The target is an integrase DNA-binding domain-containing protein from Xanthomonadaceae, possibly a single domain of it: MLTDTKLRSLKPRASVYRMADCTGLAIEVRPTGSKQWRCRYRFAGKANMAALGEYPSMSLQQARAERDRLRALLKGG

The starting binder is an antibody Fv: VH: EVQLVESGGDLVKPGGSLKLSCAASGFTFSSYAMSWVRQTPDKRLEWVATIFQKGDYIYYPDSVKGRFTISRDNAKNTLYLQMSSLKSEDSAMYYCARGKSEDGSPPAYWGQGTLVTVSA VL: DIVMTQSPSSLTVTAGEKVTMSCTSSQSLLDRYYGRNYLTWYQQKPGQPPKVLIYWASTRESGVPDRFTGSGSGTDFTLTISSVQAEDLAVYYCQNDGDELLTFGGGTKLELK

The two are predicted to dock like this:
């Protein structure tokens, strides 16, 4: 879904927005221009969101790996 | 305490050029995205341009893209709009506007405007 | 571009009456992640610039009286004035602020009889 080309092209807007990758991972673009990795997950029947790190210091590959680690931990209880 | 004072509005002929200025005070100018919004004689509001804090991100609608250039001088606390190839439909009151917060939200603080009239 | 449509274009009411006006967007303004709608209502009194009345569809700006209520979500939004007062004579605009291109509705003019 996301690529490095797409990530580099994302510009801030007047309000915060997100672009989805897959499996709960998204990049959040803040009006300041900050790009932050977010991951949606469910815990105890409730939807939650985790902040994983900031792009580009955390790469797309690293963000996908962190999402997978988080989801594995929650599944194993 | 937030103050925005527009200037440079004038009567111009079609095809002409004009540069608007907006002097900002009462806040840290470099911390906010700034916009120009115009109000046409029929009272319709139309967003014209936005420039982000460092001048590195700029948006225009298609109606003015290629003809208008928004810029800012953060050292002088001043926002600019360079208009060229002016048309009669560009006649409007031009407002300078600051976003509500440093982390975005709508144009919240507006100046009193400067009038641009494009007429043969 | 997200098209913003307001209705009615004008209203004439008696002071003390309840007023409701509508704003619709051609695309959803809902941020499902934060549960926010990026829709702003402005009030413009004669001879003045527009002033933010309500942001995020339902949050009153500081100093705005309780008689002003914003509601709705997604594509359909409403501004309600529970008991109109003389100082409410104005044009009311809604605005999309969730897209890269900001767009305004055509306005609703409120007149008192």
């Amino acid at each position: 879904m996301l690529t490095d080309t797409k990530l580099r092209s994302l510009k801030p807007r007047a309000s915060v927005y997100r672009m989805a990758d897959c499996t709960g991972l998204a990049i959040e673009v803040r009006p300041t221009g900050s790009k932050q990795w977010r991951c949606r997950y469910r815990f105890a029947g409730k939807a939650n969101m985790a902040a994983l790190g900031e792009y580009p210091s955390m790469s797309l590959q690293q963000a996908r790996a962190e999402r997978d680690r988080l989801r594995a931990l929650l599944k194993g209880g | 305490e937030v103050q925005l004072v527009e200037s440079g509005g004038d009567l111009v002929k079609p095809g002409g050029s004009l540069k608007l200025s907006c002097a900002a005070s009462g806040f840290t100018f470099s911390s906010y995205a700034m916009s120009w919004v115009r109000q046409t004689p029929d009272k319709r509001l139309e967003w014209v341009a936005t420039i982000f804090q460092k001048g590195d991100y700029i948006y225009y609608p298609d109606s003015v893209k290629g003809r208008f250039t928004i810029s800012r001088d953060n050292a002088k606390n001043t926002l600019y709009l360079q208009m060229s190839s002016l048309k009669s439909e560009d006649s409007a009151m031009y407002y300078c506007a600051r976003g509500k917060s440093e982390d975005g939200s709508p144009p919240a603080y507006w100046g009193q405007g400067t009038l641009v009239t494009v007429s043969a | 571009d997200i098209v913003m449509t307001q209705s009615p274009s004008s209203l004439t009411v008696t002071a003390g009456e309840k007023v409701t006006m509508s704003c619709t967007s051609s695309q959803s303004l809902l941020d499902r992640y934060y549960g926010r709608n990026y829709l702003t209502w402005y009030q413009q009194k004669p001879g003045q610039p527009p002033k933010v009345l309500i942001y995020w569809a339902s949050t009153r700006e500081s100093g705005v009286p309780d008689r002003f209520t914003g509601s709705g979500s997604g594509t359909d939004f409403t501004l309600t004035i529970s008991s109109v007062q003389a100082e409410d004579l104005a044009v009311y605009y809604c605005q999309n602020d969730g897209d890269e291109l900001l767009t305004f509705g055509g306005g609703t003019k409120l007149e008192l009889k």

Binder residues carry H: for the heavy chain or L: for the light, and target residues have no prefix. Numbering is sequential along each chain. All structures and binding effects here come from evaluating computer models, not from measurement.

The site combines a loop, K11 to V16, with nearby strands rich in arginine. In the starting model, H:F52, H:Y57 and H:Y59 of CDR-H2 gather around K11, P12 and R13, while CDR-H3 reaches A14 and R30. From CDR-L1, L:D31 forms a salt bridge with R18, and L:Y33 and L:Y34 lie against the strands. CDR-L3 meets R13 and S15.

Each mutant is built on and compared with the incumbent, the best design so far.

## Mutant 1

The edits are G to A at position H:104, Y to K at L:33 and D to N at L:99. The mutant is predicted to bind far worse, with no reliable pose, and is dropped.

In the incumbent, L:Y33 rests against R18, R40 and M49, so lysine there would face two like charges. Repulsion is plausible, but H:G104 grazes A14 and P31, and L:D99 grazes R13, so either of those edits could contribute.

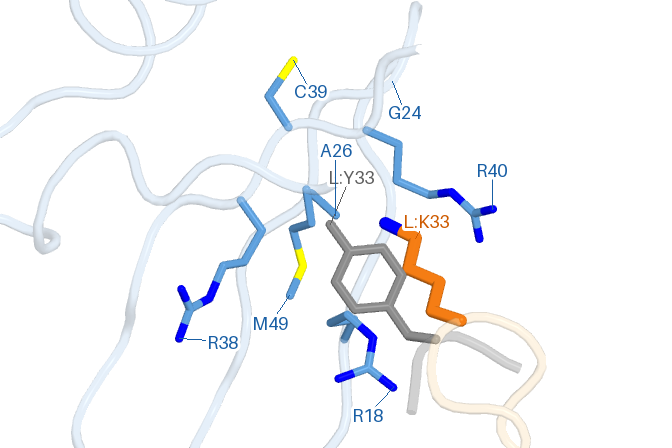
Y to K at L:33, overlaid on the incumbent's pose near R18, R40 and M49, with the old side chain gray, the new one orange and target residues blue. The close-ups each come from a single predicted structure, whose polar contacts are dashed; some don't hold up in repeat predictions, and the text doesn't count them.

## Mutant 2

This mutant has F to W at position H:52 and S to V at H:101. It is predicted to bind better and becomes the incumbent.

Tryptophan keeps phenylalanine's packing on P12 and R13 and adds a hydrogen bond to the backbone of P31, something its ring NH makes possible. Valine brushes P31, where serine had no steady contact. Together they seem to outweigh the loss of H:Y59's packing on P12 and H:S105's backbone bond to A14.

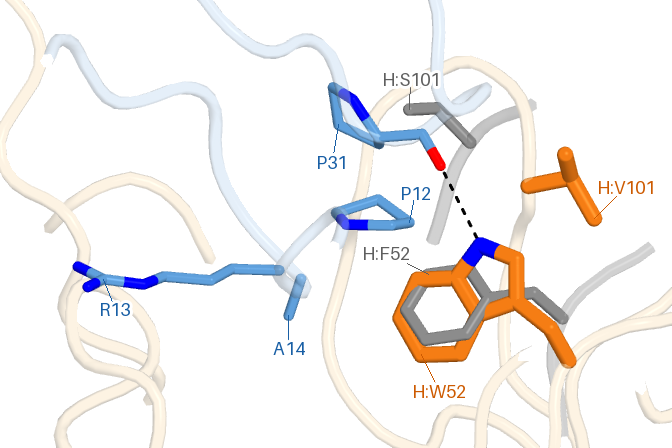
F to W at H:52 and S to V at H:101, with P12, R13, A14 and P31.

## Mutant 3

Next come I to F at position H:58, Y to F at L:34 and D to G at L:97. Predicted binding is far worse, with no trustworthy pose, so the incumbent stays.

L:Y34 hydrogen-bonds to E28 and R30, and phenylalanine lacks the hydroxyl for that job. Glycine might also loosen the backbone at L:97, which bonds to S15, while H:I58 only skims K11. The three effects cannot be separated.

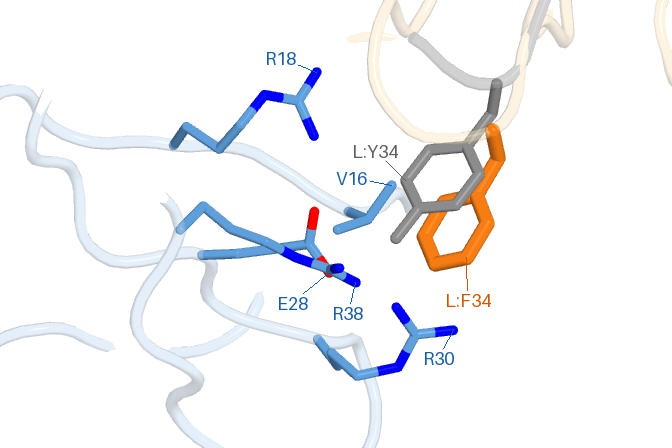
Y to F at L:34, overlaid on the incumbent's pose near V16, E28 and R30.

## Mutant 4

With R to N at position L:36 alone, the design is predicted to bind far worse, and the edit is discarded.

No convincing pose emerges, yet this CDR-L1 arginine has no steady contact with the target. Contacts do not explain the result, though the residue may help shape its loop.

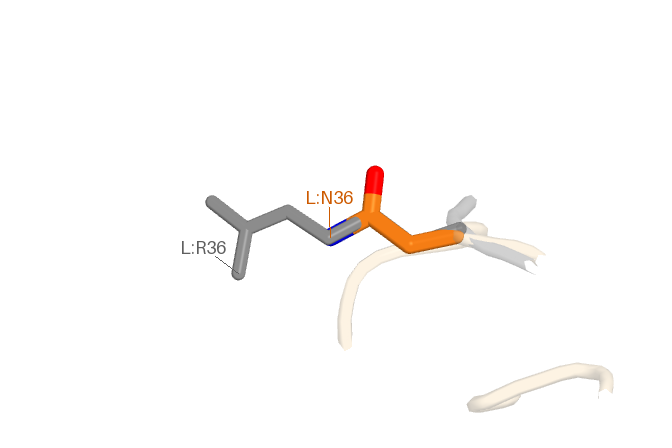
R to N at L:36, overlaid on the incumbent's pose, with no target residue close enough to draw.

## Mutant 5

The single edit is I to A at position H:58. The mutant is predicted to bind far worse, finds no dependable pose and is set aside.

The isoleucine's faint contact with K11 hardly accounts for this. It sits between H:Y57 and H:Y59, however, so its branched side chain may support the stretch that presents both rings.

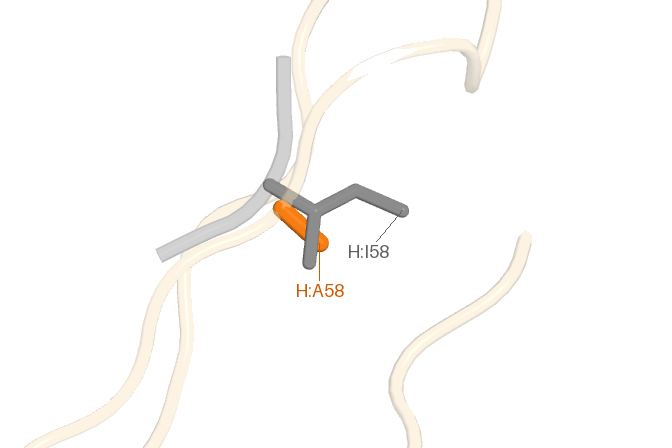
I to A at H:58, overlaid on the incumbent's pose, with no target residue within drawing range.

## Mutant 6

Here W to M at position H:52 accompanies Y to D at L:33. The pair is predicted to bind far worse, without a credible pose, and neither edit is kept.

Methionine gives up the broad ring against P12 and R13 and cannot donate a side-chain hydrogen bond to P31. Aspartate replaces the ring on R18 and M49, though its charge could suit an arginine. This mutant cannot show which edit is responsible.

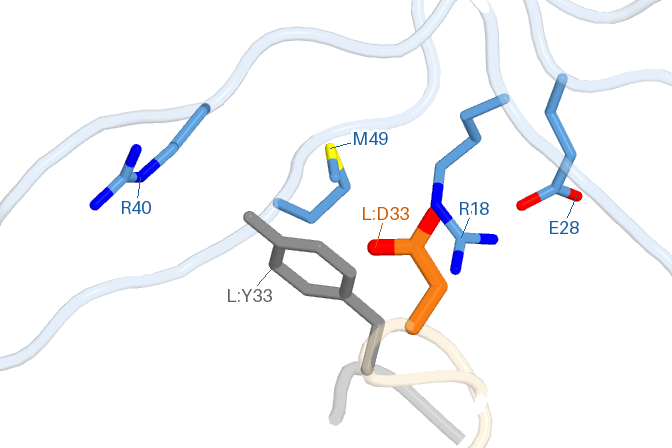
Y to D at L:33, overlaid on the incumbent's pose near R18, R40 and M49.

## Mutant 7

D to R at position L:99 gives a mutant predicted to bind far worse. The incumbent stands.

The aspartate only just reaches R13, but reversing its charge puts a long, positive side chain near that arginine. Repulsion or crowding could explain why no reliable pose remains.

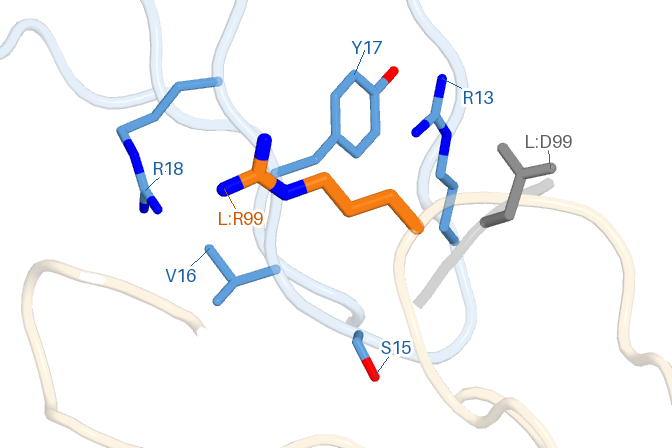
D to R at L:99, overlaid on the incumbent's pose near R13, S15 and R18.

## Mutant 8

The edit is E to G at position L:100. This design is predicted to bind far worse, has no settled pose and is dropped.

The glutamate is also in light contact with R13. Glycine removes a complementary charge and makes CDR-L3 more flexible, and either could matter more than so small a contact suggests.

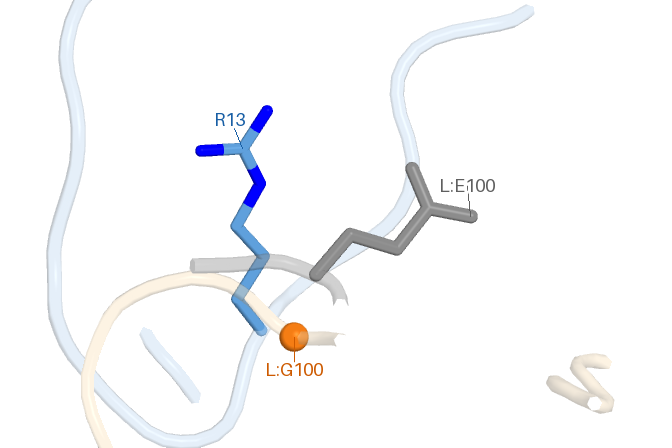
E to G at L:100, overlaid on the incumbent's pose beside R13.

## Mutant 9

The heavy chain takes A to I at position H:33, W to F at H:52 and A to G at H:108. Together they are predicted to bind far worse, with no dependable pose, and are not kept.

Phenylalanine forfeits the hydrogen bond to P31, but the starting design holds its pose with that residue. Neither alanine steadily touches the target, so an indirect effect, perhaps crowding by isoleucine, may contribute.

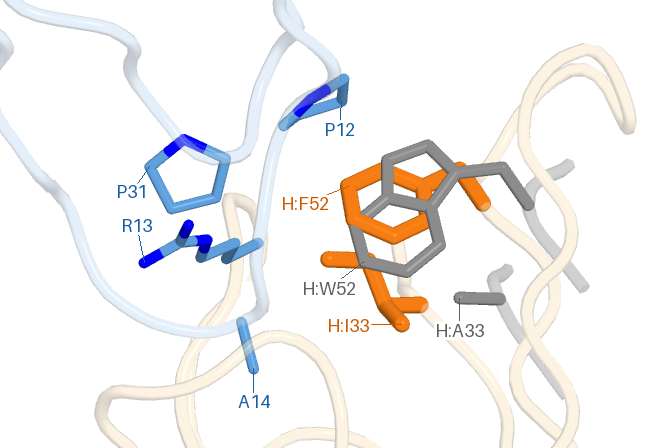
W to F at H:52 and A to I at H:33, with P12, R13, A14 and P31.

## Mutant 10

With D to M at position L:97, the mutant is predicted to bind better and takes over as the incumbent.

The hydrogen bond to S15 runs through the backbone and survives the swap. The new contact appears nearby, where L:E100 now forms a salt bridge with R13. Removing one acid from an acidic loop may let another settle against its partner.

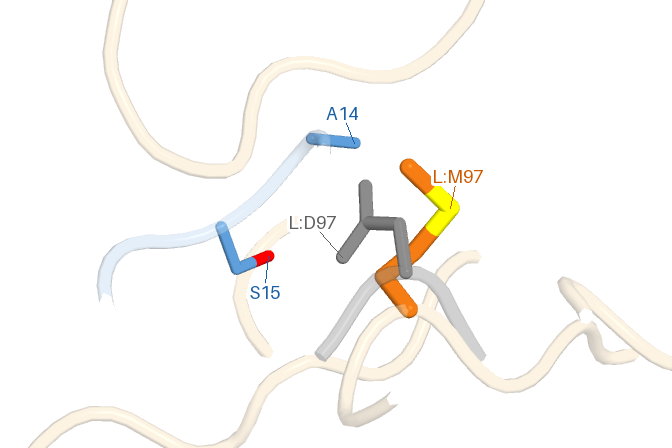
D to M at L:97, beside A14 and S15.

## Mutant 11

This mutant combines G to M at position H:99, A to G at H:108 and R to E at L:32. It is predicted to bind better, and all three edits carry forward.

Methionine just reaches A14, where glycine had no steady contact, and H:I58 gains a backbone hydrogen bond to K11. The other two positions stay clear of the target, although glutamate could make CDR-L1 a better electrostatic match for the basic site. No edit can take the credit alone.

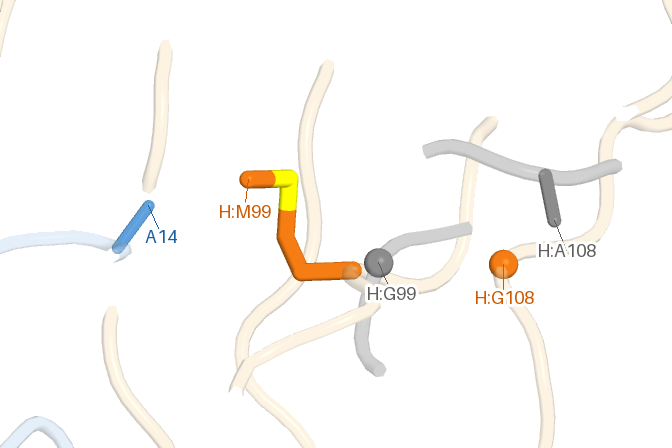
G to M at H:99 and A to G at H:108, with A14.

## Mutant 12

E to F at position H:102 is predicted to bind worse, so the glutamate stays.

In the incumbent, it forms a salt bridge with R30 and lies against P31. Phenylalanine cannot pair with the arginine and only grazes the proline, so the larger hydrophobic side chain appears to sacrifice charge pairing and packing at once.

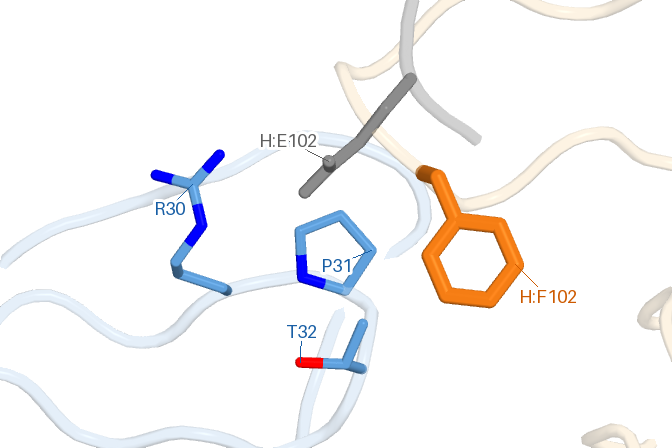
E to F at H:102, with R30, P31 and T32.

## Mutant 13

The edits are W to I at position H:52, Y to Q at H:59 and Y to E at L:34. The design is predicted to bind far worse, lacks a convincing pose and is discarded.

Three interface rings disappear together. H:W52 covers P12 to A14 and bonds to P31, H:Y59 lies on K11 and bonds to P12's backbone, and L:Y34 contacts V16 and bonds to E28. Glutamate there would also face E28's like charge. Any of these could contribute.

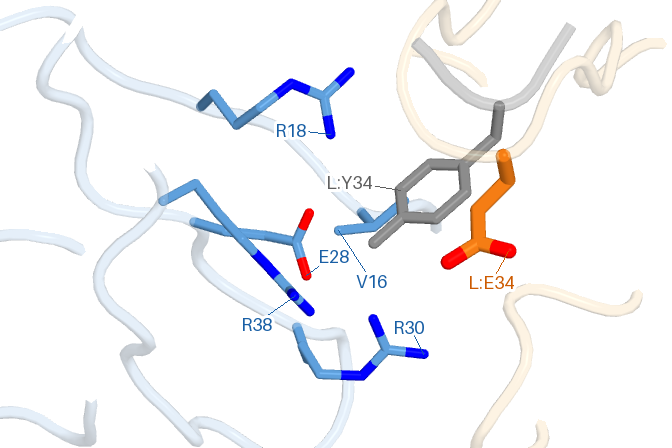
Y to E at L:34, overlaid on the incumbent's pose near V16, E28 and R30.

## Mutant 14

Now come Y to F at position H:57, V to Y at H:101 and Y to L at L:34. The mutant is predicted to bind worse, leaving the incumbent in place.

The heavy-chain replacements preserve their packing, H:F57 on K11 and P12 and H:Y101 on P31. Leucine still meets V16 but loses both the packing and the hydrogen bond with E28, making it the likeliest cause, though it is not tested alone.

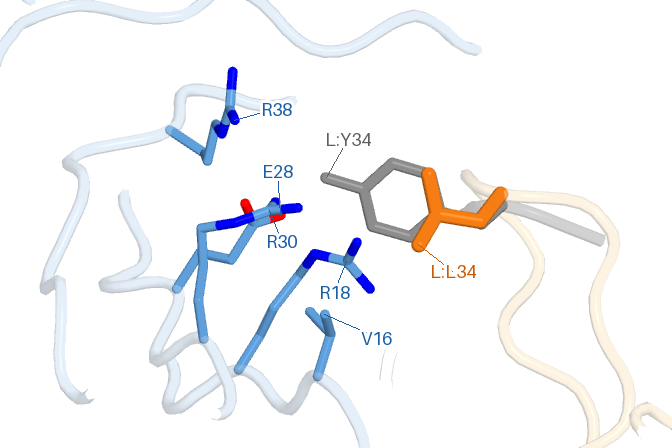
Y to L at L:34, with V16, E28 and R30.

## Mutant 15

This mutant carries Y to F at position H:59, E to D at H:102 and Y to E at L:38. Predicted binding is far worse, with no trustworthy pose, and none is kept.

Phenylalanine lacks the hydroxyl for bonding to P12's backbone, the shorter aspartate may fall short of R30, and glutamate removes the ring resting on S15. Even the two conservative swaps may cost a specific interaction.

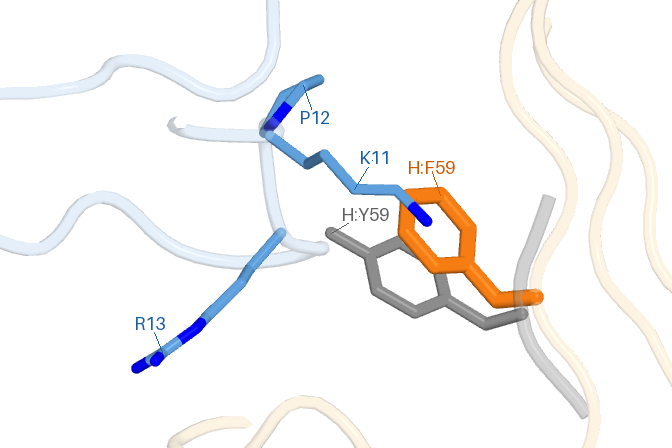
Y to F at H:59, overlaid on the incumbent's pose near K11, P12 and R13.

## Mutant 16

The edits are D to N at position H:56, P to L at H:107 and Y to D at L:33. This design is predicted to bind better and becomes the incumbent.

L:Y33 packs against R18, R40 and M49 and hydrogen-bonds to R40. Aspartate still contacts R18 and M49 and forms salt bridges with both arginines. That is the most visible gain, though the heavy-chain edits, neither in steady contact with the target, may help indirectly. It also casts suspicion on the loss of H:W52 in mutant 6, which has the same aspartate on a different background.

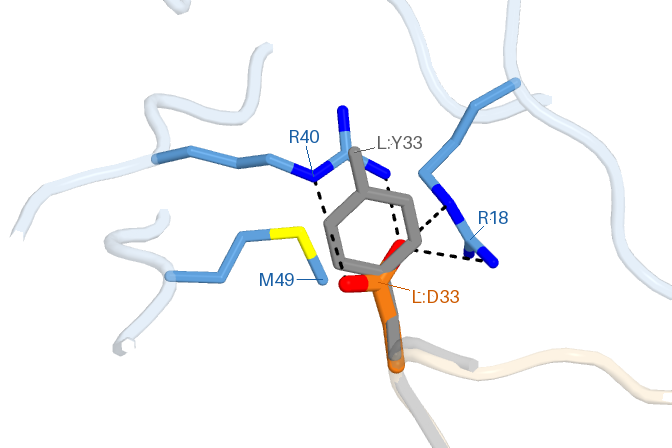
Y to D at L:33, with R18, R40 and M49.

## What this target wants

The best design is mutant 16, predicted to bind far better than the start: VH: EVQLVESGGDLVKPGGSLKLSCAASGFTFSSYAMSWVRQTPDKRLEWVATIWQKGNYIYYPDSVKGRFTISRDNAKNTLYLQMSSLKSEDSAMYYCARMKVEDGSPLGYWGQGTLVTVSA VL: DIVMTQSPSSLTVTAGEKVTMSCTSSQSLLDEDYGRNYLTWYQQKPGQPPKVLIYWASTRESGVPDRFTGSGSGTDFTLTISSVQAEDLAVYYCQNMGDELLTFGGGTKLELK

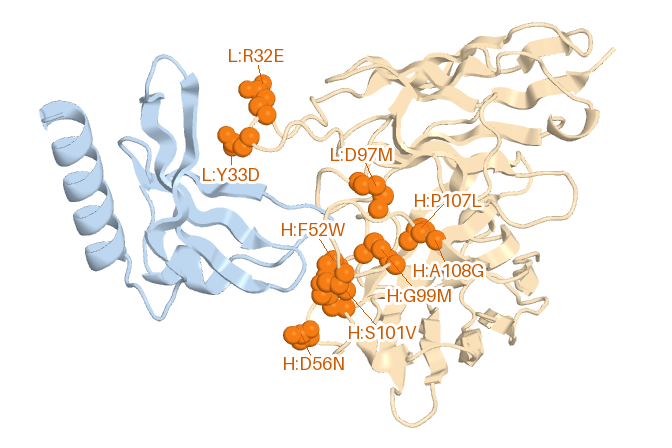
The final complex, with the target pale blue, the binder pale orange and side chains that differ from the start as orange spheres.

The predictions favor acids placed against the target's arginines: L:D31 at R18, L:D33 between R18 and R40, and L:E100 at R13. They also favor glutamate over phenylalanine at H:102, although its bridge to R30 is absent from the final model. More acid is not always preferred, since methionine improves on aspartate at L:97 while keeping the backbone bond to S15.

Aromatic rings carry much of the remaining interface, several also making hydrogen bonds. H:W52 spans P12 to A14 and bonds to P31, H:Y57 and H:Y59 hold K11 and P12, L:Y38 rests on S15, and L:Y34 bonds to E28 and R38. Nonpolar H:M99 and H:V101 add packing at A14 and at P31 and T32, though much of this evidence comes from combined edits.

The models argue against positive charge at L:99 and probably L:33, and against stripping the hydrogen-bonding rings from H:52, H:59 or L:34. They also favor keeping L:R36 and H:I58, where single edits are predicted to be very costly despite little or no side-chain contact with the target.